Nanobody Recognition of a Carboxypeptidase Regulatory-Like Domain

A protein surface built largely from strands, with aromatic rings lying among polar and charged groups, poses a problem of balance. A partner must cover the rings while offering something in return to the polar groups it takes away from water. Such a site was presented to a 120-residue nanobody by a carboxypeptidase regulatory-like domain-containing protein from Flavobacteriaceae. All structures and outcomes described here came from computational prediction, and none was measured.

Target sequence: MTGNKTITIAVLLVTLSSCISRLEQHALYGTVVNMQKHPIANCTIGETTTDSSGYFYLPEKRYNQFLLSELFIMEAPPIAYNIPVKKEGYKTTYISFINPRGGGTKKGASRNLDTIYLKKKINYRTNE

Starting nanobody sequence: QVQLQESGGGLVQAGGSLRLSCAASGSISDFLFIDWDRQAPGKQRELVATIYEDGSTKYADSVKGRFTISRDNAKNTVYLQMNSLKPEDTAVYYCNAKRPKGGSELESYWGQGTQVTVSS

Modelled complex:
Amino acid sequence: MTGNKTITIAVLLVTLSSCISRLEQHALYGTVVNMQKHPIANCTIGETTTDSSGYFYLPEKRYNQFLLSELFIMEAPPIAYNIPVKKEGYKTTYISFINPRGGGTKKGASRNLDTIYLKKKINYRTNE
Amino acid sequence: QVQLQESGGGLVQAGGSLRLSCAASGSISDFLFIDWDRQAPGKQRELVATIYEDGSTKYADSVKGRFTISRDNAKNTVYLQMNSLKPEDTAVYYCNAKRPKGGSELESYWGQGTQVTVSS
Repeated sequence: MTGNKTITIAVLLVTLSSCISRLEQHALYGTVVNMQKHPIANCTIGETTTDSSGYFYLPEKRYNQFLLSELFIMEAPPIAYNIPVKKEGYKTTYISFINPRGGGTKKGASRNLDTIYLKKKINYRTNE
Repeated sequence: QVQLQESGGGLVQAGGSLRLSCAASGSISDFLFIDWDRQAPGKQRELVATIYEDGSTKYADSVKGRFTISRDNAKNTVYLQMNSLKPEDTAVYYCNAKRPKGGSELESYWGQGTQVTVSS
């Protein structure tokens, strides 16, 4: 009689401890240039900066989700990110993404952003 | 550590063609960016073409439609097919490759360059 309860508890513990890995943020790569297509070095993009040729790389970010939460939640949580691309003297632009259906389980997700253009600020006002 | 070696440069008449090769001493499949740059005497180095990890390409406006970058991961080689060459294409051509080192850091590898001379 205790064998059925032991097997049931063991199956429950395995299912409760099972995790899947889901996408939080793509790996992102590309270049940052001005409107004359000249590279912009030391431009901040999340936790990285562009190199002397304007190239950058952000690695894929993933999170773990318990398998049981998938069974009770009909959909994966939405994913979104809005990463500022910043350089002093330039207007900030953003790398944006949203998927209302949530992060996929496939590893190695990436976005080639090719070329990000930054526009110089035009400041007609006095410094404040 | 990867070493890059350019070849295929030389003297060619205007309107001619050359194919440059950039041979790597190791795998190129994990490079995010592989570039051809050029530098003419007395001028700044300029980007000519890029091939990305996903196989997409980008070209400088001055070479678009005339030059083609390609890669052969099995041979660890990147090519630059240069057609309809002009005297203004005369330069030393360099290949450059970049890959993730760890975290968000990129490491960069440069070749030694190959001379291309286009006579009028």

Residues are numbered sequentially along each chain, without an antibody numbering scheme. In the starting model, the nanobody's CDR1 lay against target Tyr29, Gly30, Tyr55 and Tyr57. CDR2 reached target Tyr29, Thr31, Tyr55, Asn112, Asp114 and Thr115, while CDR3 met Thr48, Asp51 and the strand from Tyr55 to Tyr57. Framework Asp61 formed a salt bridge with target Lys37. In each round, a script made substitutions in the best design so far, here called the reference, and the variant was compared with it.

Round 1 introduced K98R in CDR3, and the modelled interface improved. The lysine had formed a salt bridge with target Asp51 and packed against target Tyr55. Arginine preserved both interactions and added a hydrogen bond to target Ser53, probably because its broad guanidinium group can donate in several directions. The variant became the reference.

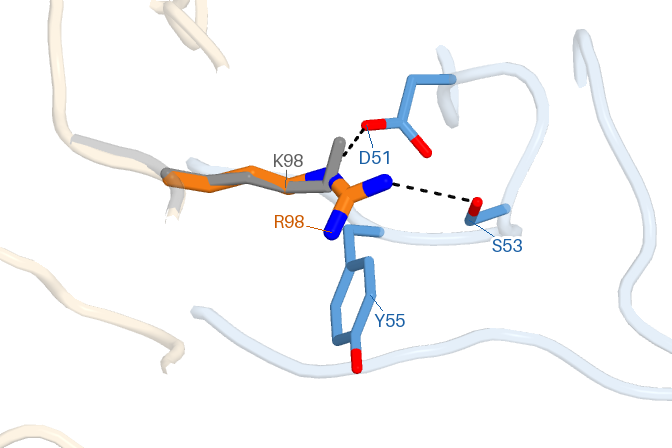
K98R beside target Asp51, Ser53 and Tyr55, with the old side chain gray, the new one orange and target residues blue. Only one of the repeated predictions is pictured each time, with dashes for its possible hydrogen bonds; some don't hold up in repeat predictions, and the text doesn't count them.

Round 2 combined Y52H in CDR2 with S104E in CDR3, and predicted binding was far weaker. Nanobody Tyr52 had rested against target Tyr29, Asn112 and Asp114 and hydrogen-bonded to the aspartate, while nanobody Ser104 had hydrogen-bonded to target Thr48. The variant could not be placed reliably, so its contacts were unknown and neither substitution could be singled out.

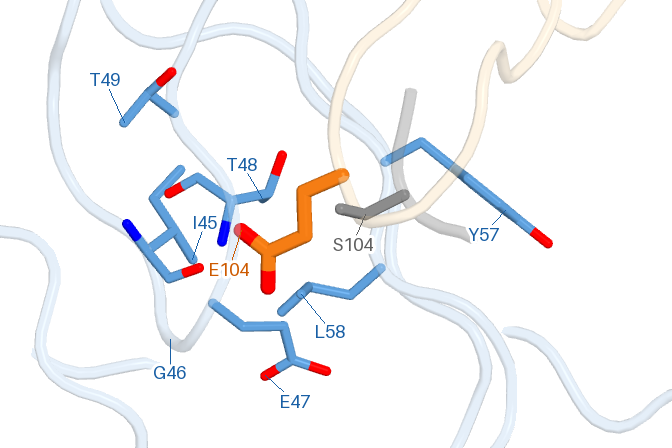
S104E near target Glu47, Thr48 and Tyr57, with the variant laid onto the reference pose.

In round 3, K58D in CDR2 and S104D in CDR3 were strongly disfavored by the calculation. The lysine had donated hydrogen bonds to target Thr31 and Thr115, which aspartate cannot ordinarily do. Both new carboxylates might also have been repelled by a site bearing Glu47 and Asp114, but no dependable binding geometry emerged to test that inference.

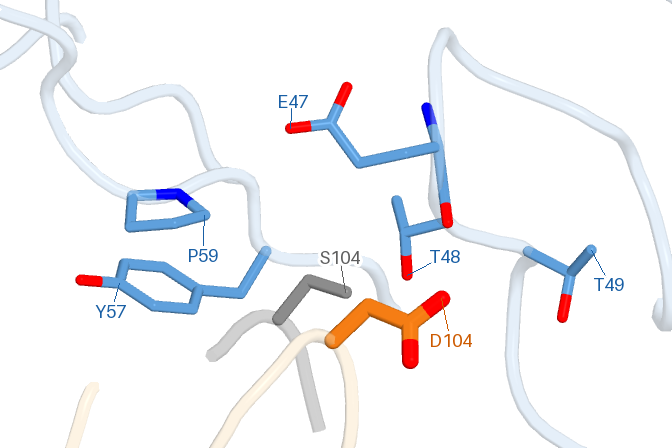
S104D near target Glu47, Thr48 and Thr49, with the variant superimposed on the reference pose.

T50L, made in CDR2 in round 4, was predicted to be beneficial. Threonine's hydrogen bond to target Tyr55 gave way to leucine packing against the same residue. Nanobody Tyr52 gained a hydrogen bond to the backbone of target Asp114, although nanobody Asp35 no longer packed against Tyr55 and Ser104 lost a hydrogen bond to target Thr48. Nonpolar cover for the ring apparently outweighed these losses, and T50L joined K98R in the reference.

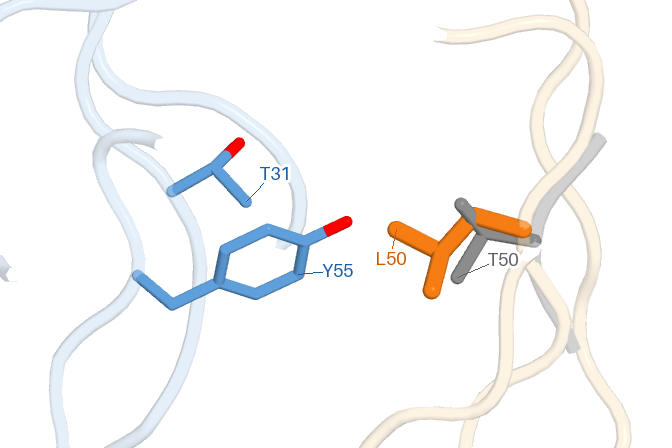
T50L with target Thr31 and Tyr55.

With Y52I in round 5, the modelled interface deteriorated sharply. Isoleucine still touched target Tyr29, but the tyrosine's packing against target Asn112 and Asp114 disappeared, as did its hydrogen bonds to Asp114. Nanobody Lys58 also lost its bond to target Thr31. Hydrophobicity alone seemed insufficient where a long ring with a polar tip had spanned aromatic and polar neighbors.

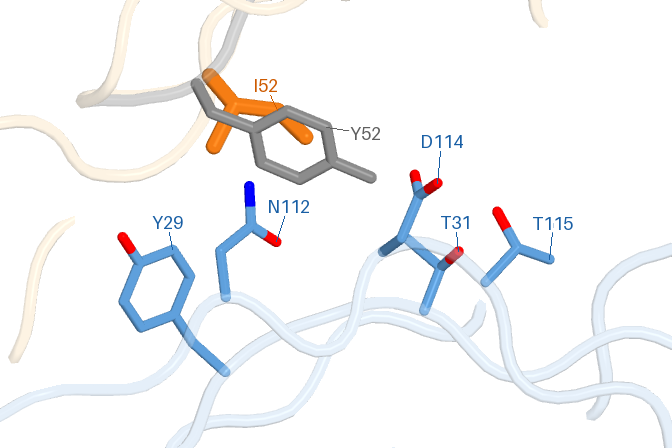
Y52I among target Tyr29, Asn112 and Asp114.

Round 6 placed L32Y in CDR1, and the variant was predicted to bind worse. Leucine and tyrosine both packed against target Tyr29 and Tyr57. The larger ring thus found no new partner, but the contacts did not explain the decline.

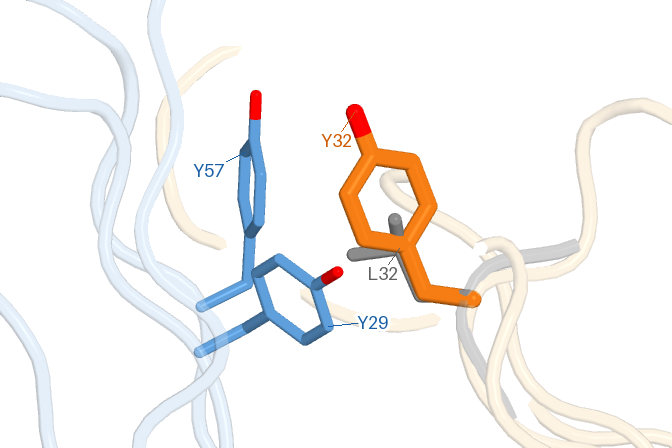
L32Y beside target Tyr29 and Tyr57.

The CDR3 substitution G103R, in round 7, was predicted to be deleterious. Like glycine, arginine only grazed target Tyr57 and Pro59, and the adjacent nanobody Ser104 lost a packing contact with target Leu58. Giving up glycine's backbone freedom may have disturbed the loop without supplying a compensating interaction.

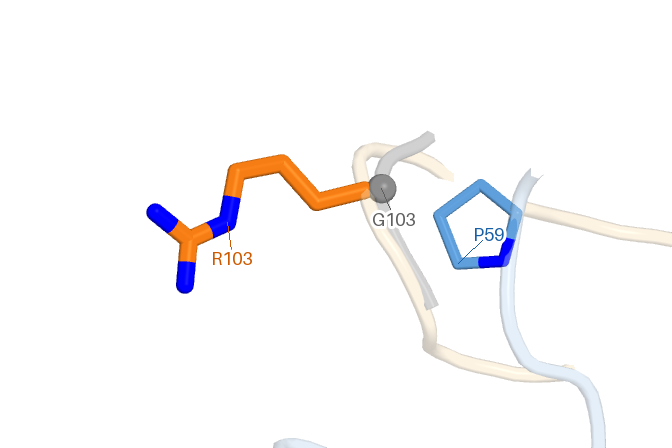
G103R near target Pro59.

Round 8 paired Y52H with K58Y, both in CDR2, and predicted binding fell steeply. The substitutions removed the tyrosine bonded to target Asp114 and the lysine bonded to target Thr31 and Thr115, and the calculation settled on no trustworthy arrangement. Y52H had now appeared in two heavily disfavored pairs, which cast suspicion on the shorter histidine without isolating its effect.

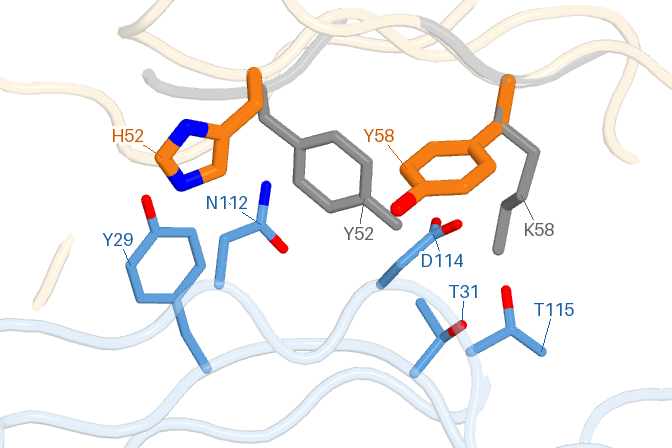
Y52H and K58Y near target Tyr29, Thr31, Asp114 and Thr115, with the variant laid onto the reference pose.

For F33M in CDR1, tested in round 9, predicted binding was weaker. Methionine retained the phenylalanine's packing against target Tyr29, Gly30 and Tyr55, so no lost partner accounted for the result. A flat, rigid ring may simply fit over a glycine flanked by tyrosines better than a flexible chain does.

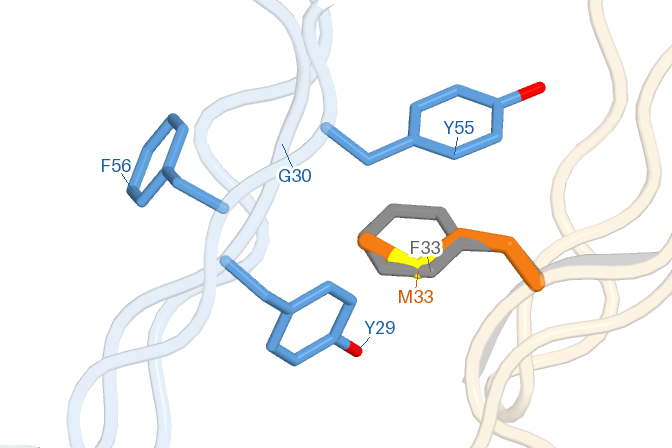
F33M against target Tyr29, Gly30 and Tyr55.

In round 10, R98M in CDR3 was predicted to be severely deleterious, and the variant could not be positioned with confidence. Methionine offers a long nonpolar chain, but it can replace neither the arginine's salt bridge to target Asp51 nor its hydrogen bond to target Ser53. The charged end of the side chain therefore appeared essential to its contribution.

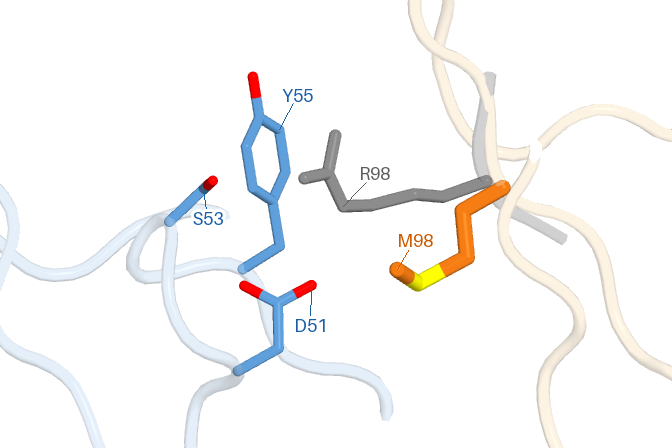
R98M near target Asp51, Ser53 and Tyr55, with the variant overlaid on the reference pose.

Round 11 brought together D35P in CDR1 and E53L in CDR2, and the calculation favored the pair. Proline packed against target Tyr55, to which aspartate had hydrogen-bonded, while leucine, like the glutamate before it, only brushed target Tyr29. Nanobody Lys58 lost its bond to target Thr31. More nonpolar cover for Tyr55, or less negative charge near the target's carboxylates, could have helped, but the substitutions were not tested separately. Both were carried into the reference.

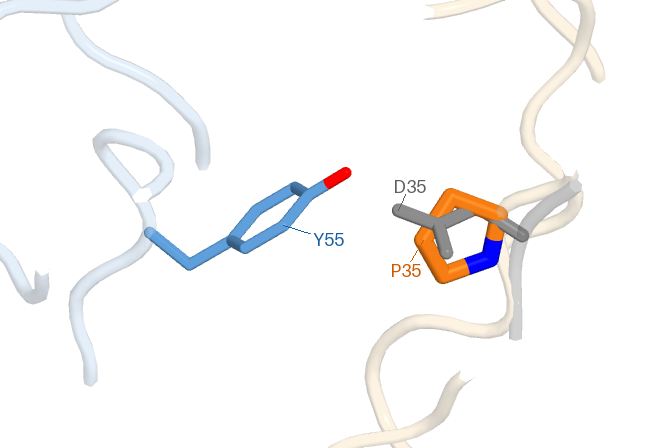
D35P beside target Tyr55.

The round 12 variant, Y52G, was predicted to bind far worse. With the CDR2 side chain gone, the position made no persistent contact with target Tyr29, Asn112 or Asp114. Together with the isoleucine result, this suggested that the tyrosine was a principal anchor.

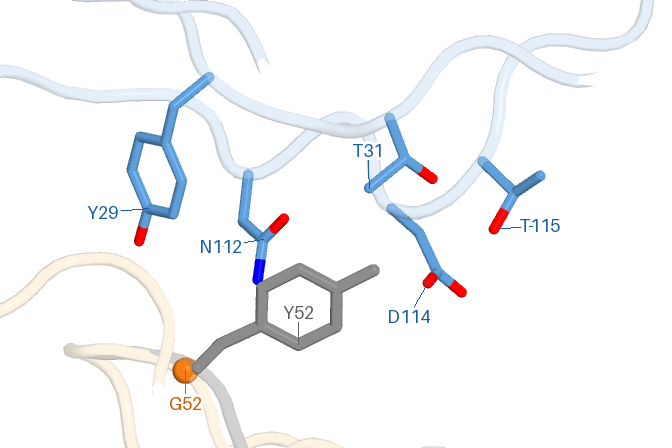
Y52G with target Tyr29, Asn112 and Asp114.

When F33Q was introduced in round 13, the modelled interface deteriorated. Glutamine hydrogen-bonded to the backbone of target Gly30 and Phe56 and still packed against Tyr55, while nanobody Tyr52 gained a bond to target Thr31. However, the phenylalanine's packing against target Tyr29 and Gly30 was lost. As with methionine, a flexible chain seemed a poorer fit than the ring, even with added hydrogen bonds.

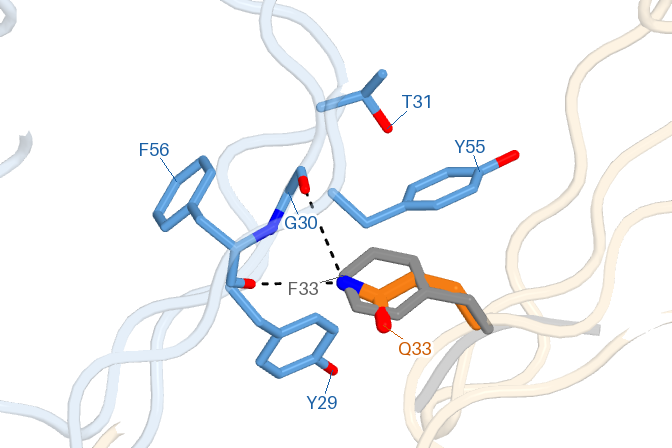
F33Q among target Tyr29, Gly30, Tyr55 and Phe56.

Round 14 tested S56N in CDR2, which was predicted to be neutral. Serine's hydrogen bond to target Asn112 was replaced by glancing contact with Asn112 and Asp114, and nanobody Tyr52 gained a bond to target Thr31. Either the serine bond contributed little or the new one offset its loss. The reference was retained.

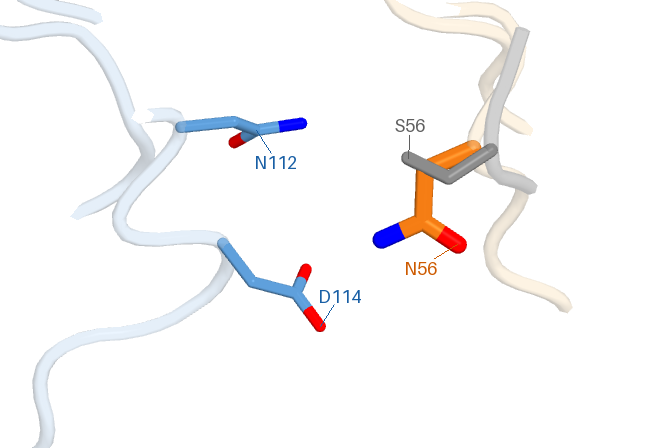
S56N near target Asn112 and Asp114.

In round 15, F33L and R98K together made predicted binding much weaker. In CDR1, leucine reached target Tyr55 but lost Tyr29 and Gly30. In CDR3, lysine kept the salt bridge to target Asp51 and the packing against Tyr55 but lost the bond to Ser53. Earlier rounds had favored both phenylalanine and arginine, so each substitution plausibly contributed, in unknown proportion.

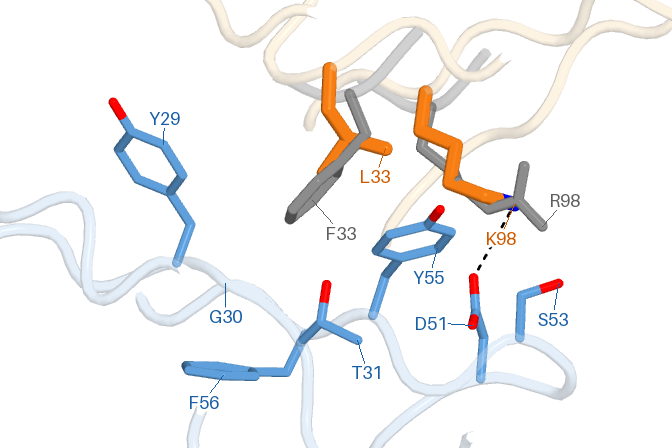
F33L and R98K with target Tyr29, Gly30, Asp51, Ser53 and Tyr55.

L32Y returned in round 16 alongside S56G, and predicted binding was essentially unchanged. The CDR1 tyrosine again packed against target Tyr29 and Tyr57, as leucine had. Glycine gave up the CDR2 serine's bond to target Asn112, and nanobody Tyr52 gained one to target Thr31. L32Y alone had been disfavored on an earlier reference, and the contacts did not reveal whether S56G or the changed background made the difference. Neither substitution was kept.

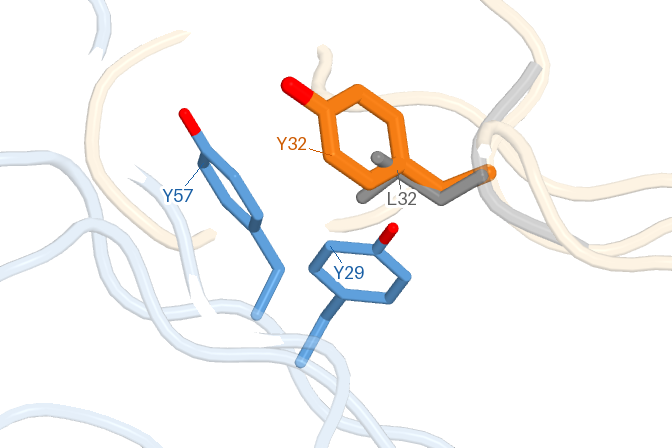
L32Y with target Tyr29 and Tyr57.

Round 17 reversed a CDR3 charge with E105K, which was neither favored nor disfavored by the calculation. Glutamate had made no lasting contact, and lysine merely skimmed target Tyr57, suggesting a position too peripheral for its charge to matter much. Nanobody Leu50 lost its packing against target Tyr55 without an evident net cost, and the reference stood.

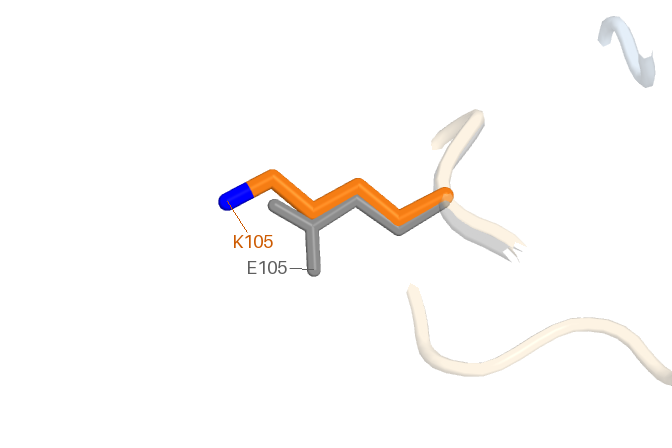
E105K, with no target residue close enough to be drawn.

With K58L in CDR2 in round 18, the variant was predicted to bind about as well as the reference and was not adopted. Lysine's remaining hydrogen bond, to target Thr115, gave way to slight contact with Asp114 and Thr115, while nanobody Tyr52 again gained a bond to target Thr31. The lysine thus appeared dispensable in this background, though that did not establish tolerance of the aspartate or tyrosine tried earlier.

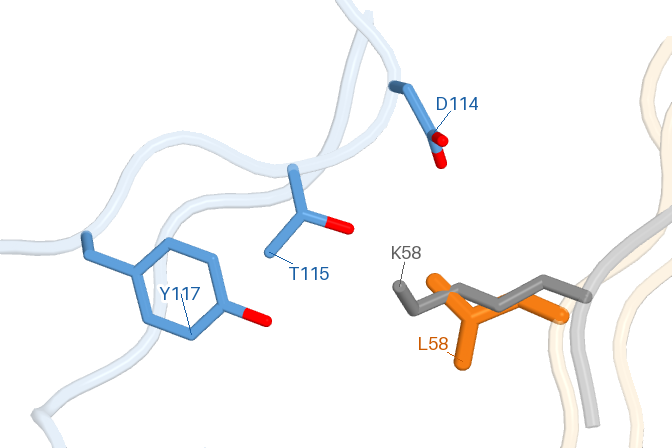
K58L near target Asp114, Thr115 and Tyr117.

The best design was the reference established in round 11, carrying D35P, T50L, E53L and K98R. Its interface was modelled with confidence, and it was predicted to bind far better than the starting nanobody.

Final nanobody sequence: QVQLQESGGGLVQAGGSLRLSCAASGSISDFLFIPWDRQAPGKQRELVALIYLDGSTKYADSVKGRFTISRDNAKNTVYLQMNSLKPEDTAVYYCNARRPKGGSELESYWGQGTQVTVSS

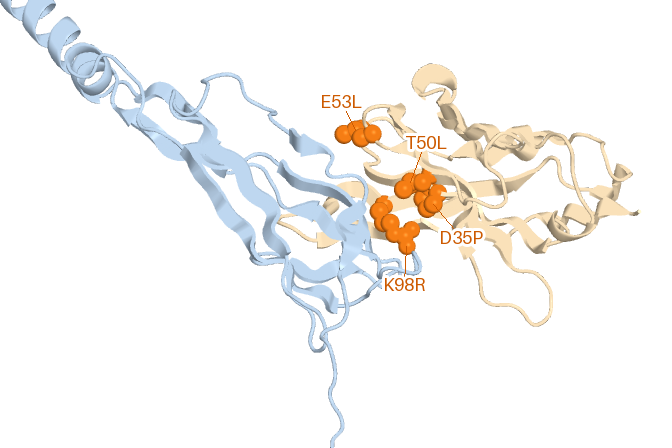
The final complex, with the target pale blue, the nanobody pale orange and the side chains that differ from the start shown as orange spheres.

Overall, the predictions favored a binder that covered the target's tyrosines and met its aspartates with well-matched polar groups. Three nanobody positions stood out: tyrosine at 52, reaching from target Tyr29 to hydrogen-bond with Asp114; arginine at 98, engaging target Asp51, Ser53 and Tyr55; and phenylalanine at 33, lying across target Tyr29, Gly30 and Tyr55. Around Tyr55, nonpolar contact was favored from nanobody Leu50 and possibly Pro35, which was tested only together with Leu53. Nanobody Pro100 and Leu106 also packed against the target's aromatic strand, but were never varied.

The calculations allowed some latitude at nanobody positions 56, 58 and 105, though without gain, and gave no reason to enlarge Leu32 or Gly103. Acidic residues at 104 appeared only in strongly disfavored pairs and remained suspect. The changes most clearly to be avoided, according to the predictions, were removing the hydroxyl-bearing ring at 52, removing the positive charge at 98, and exchanging the ring at 33 for a flexible chain.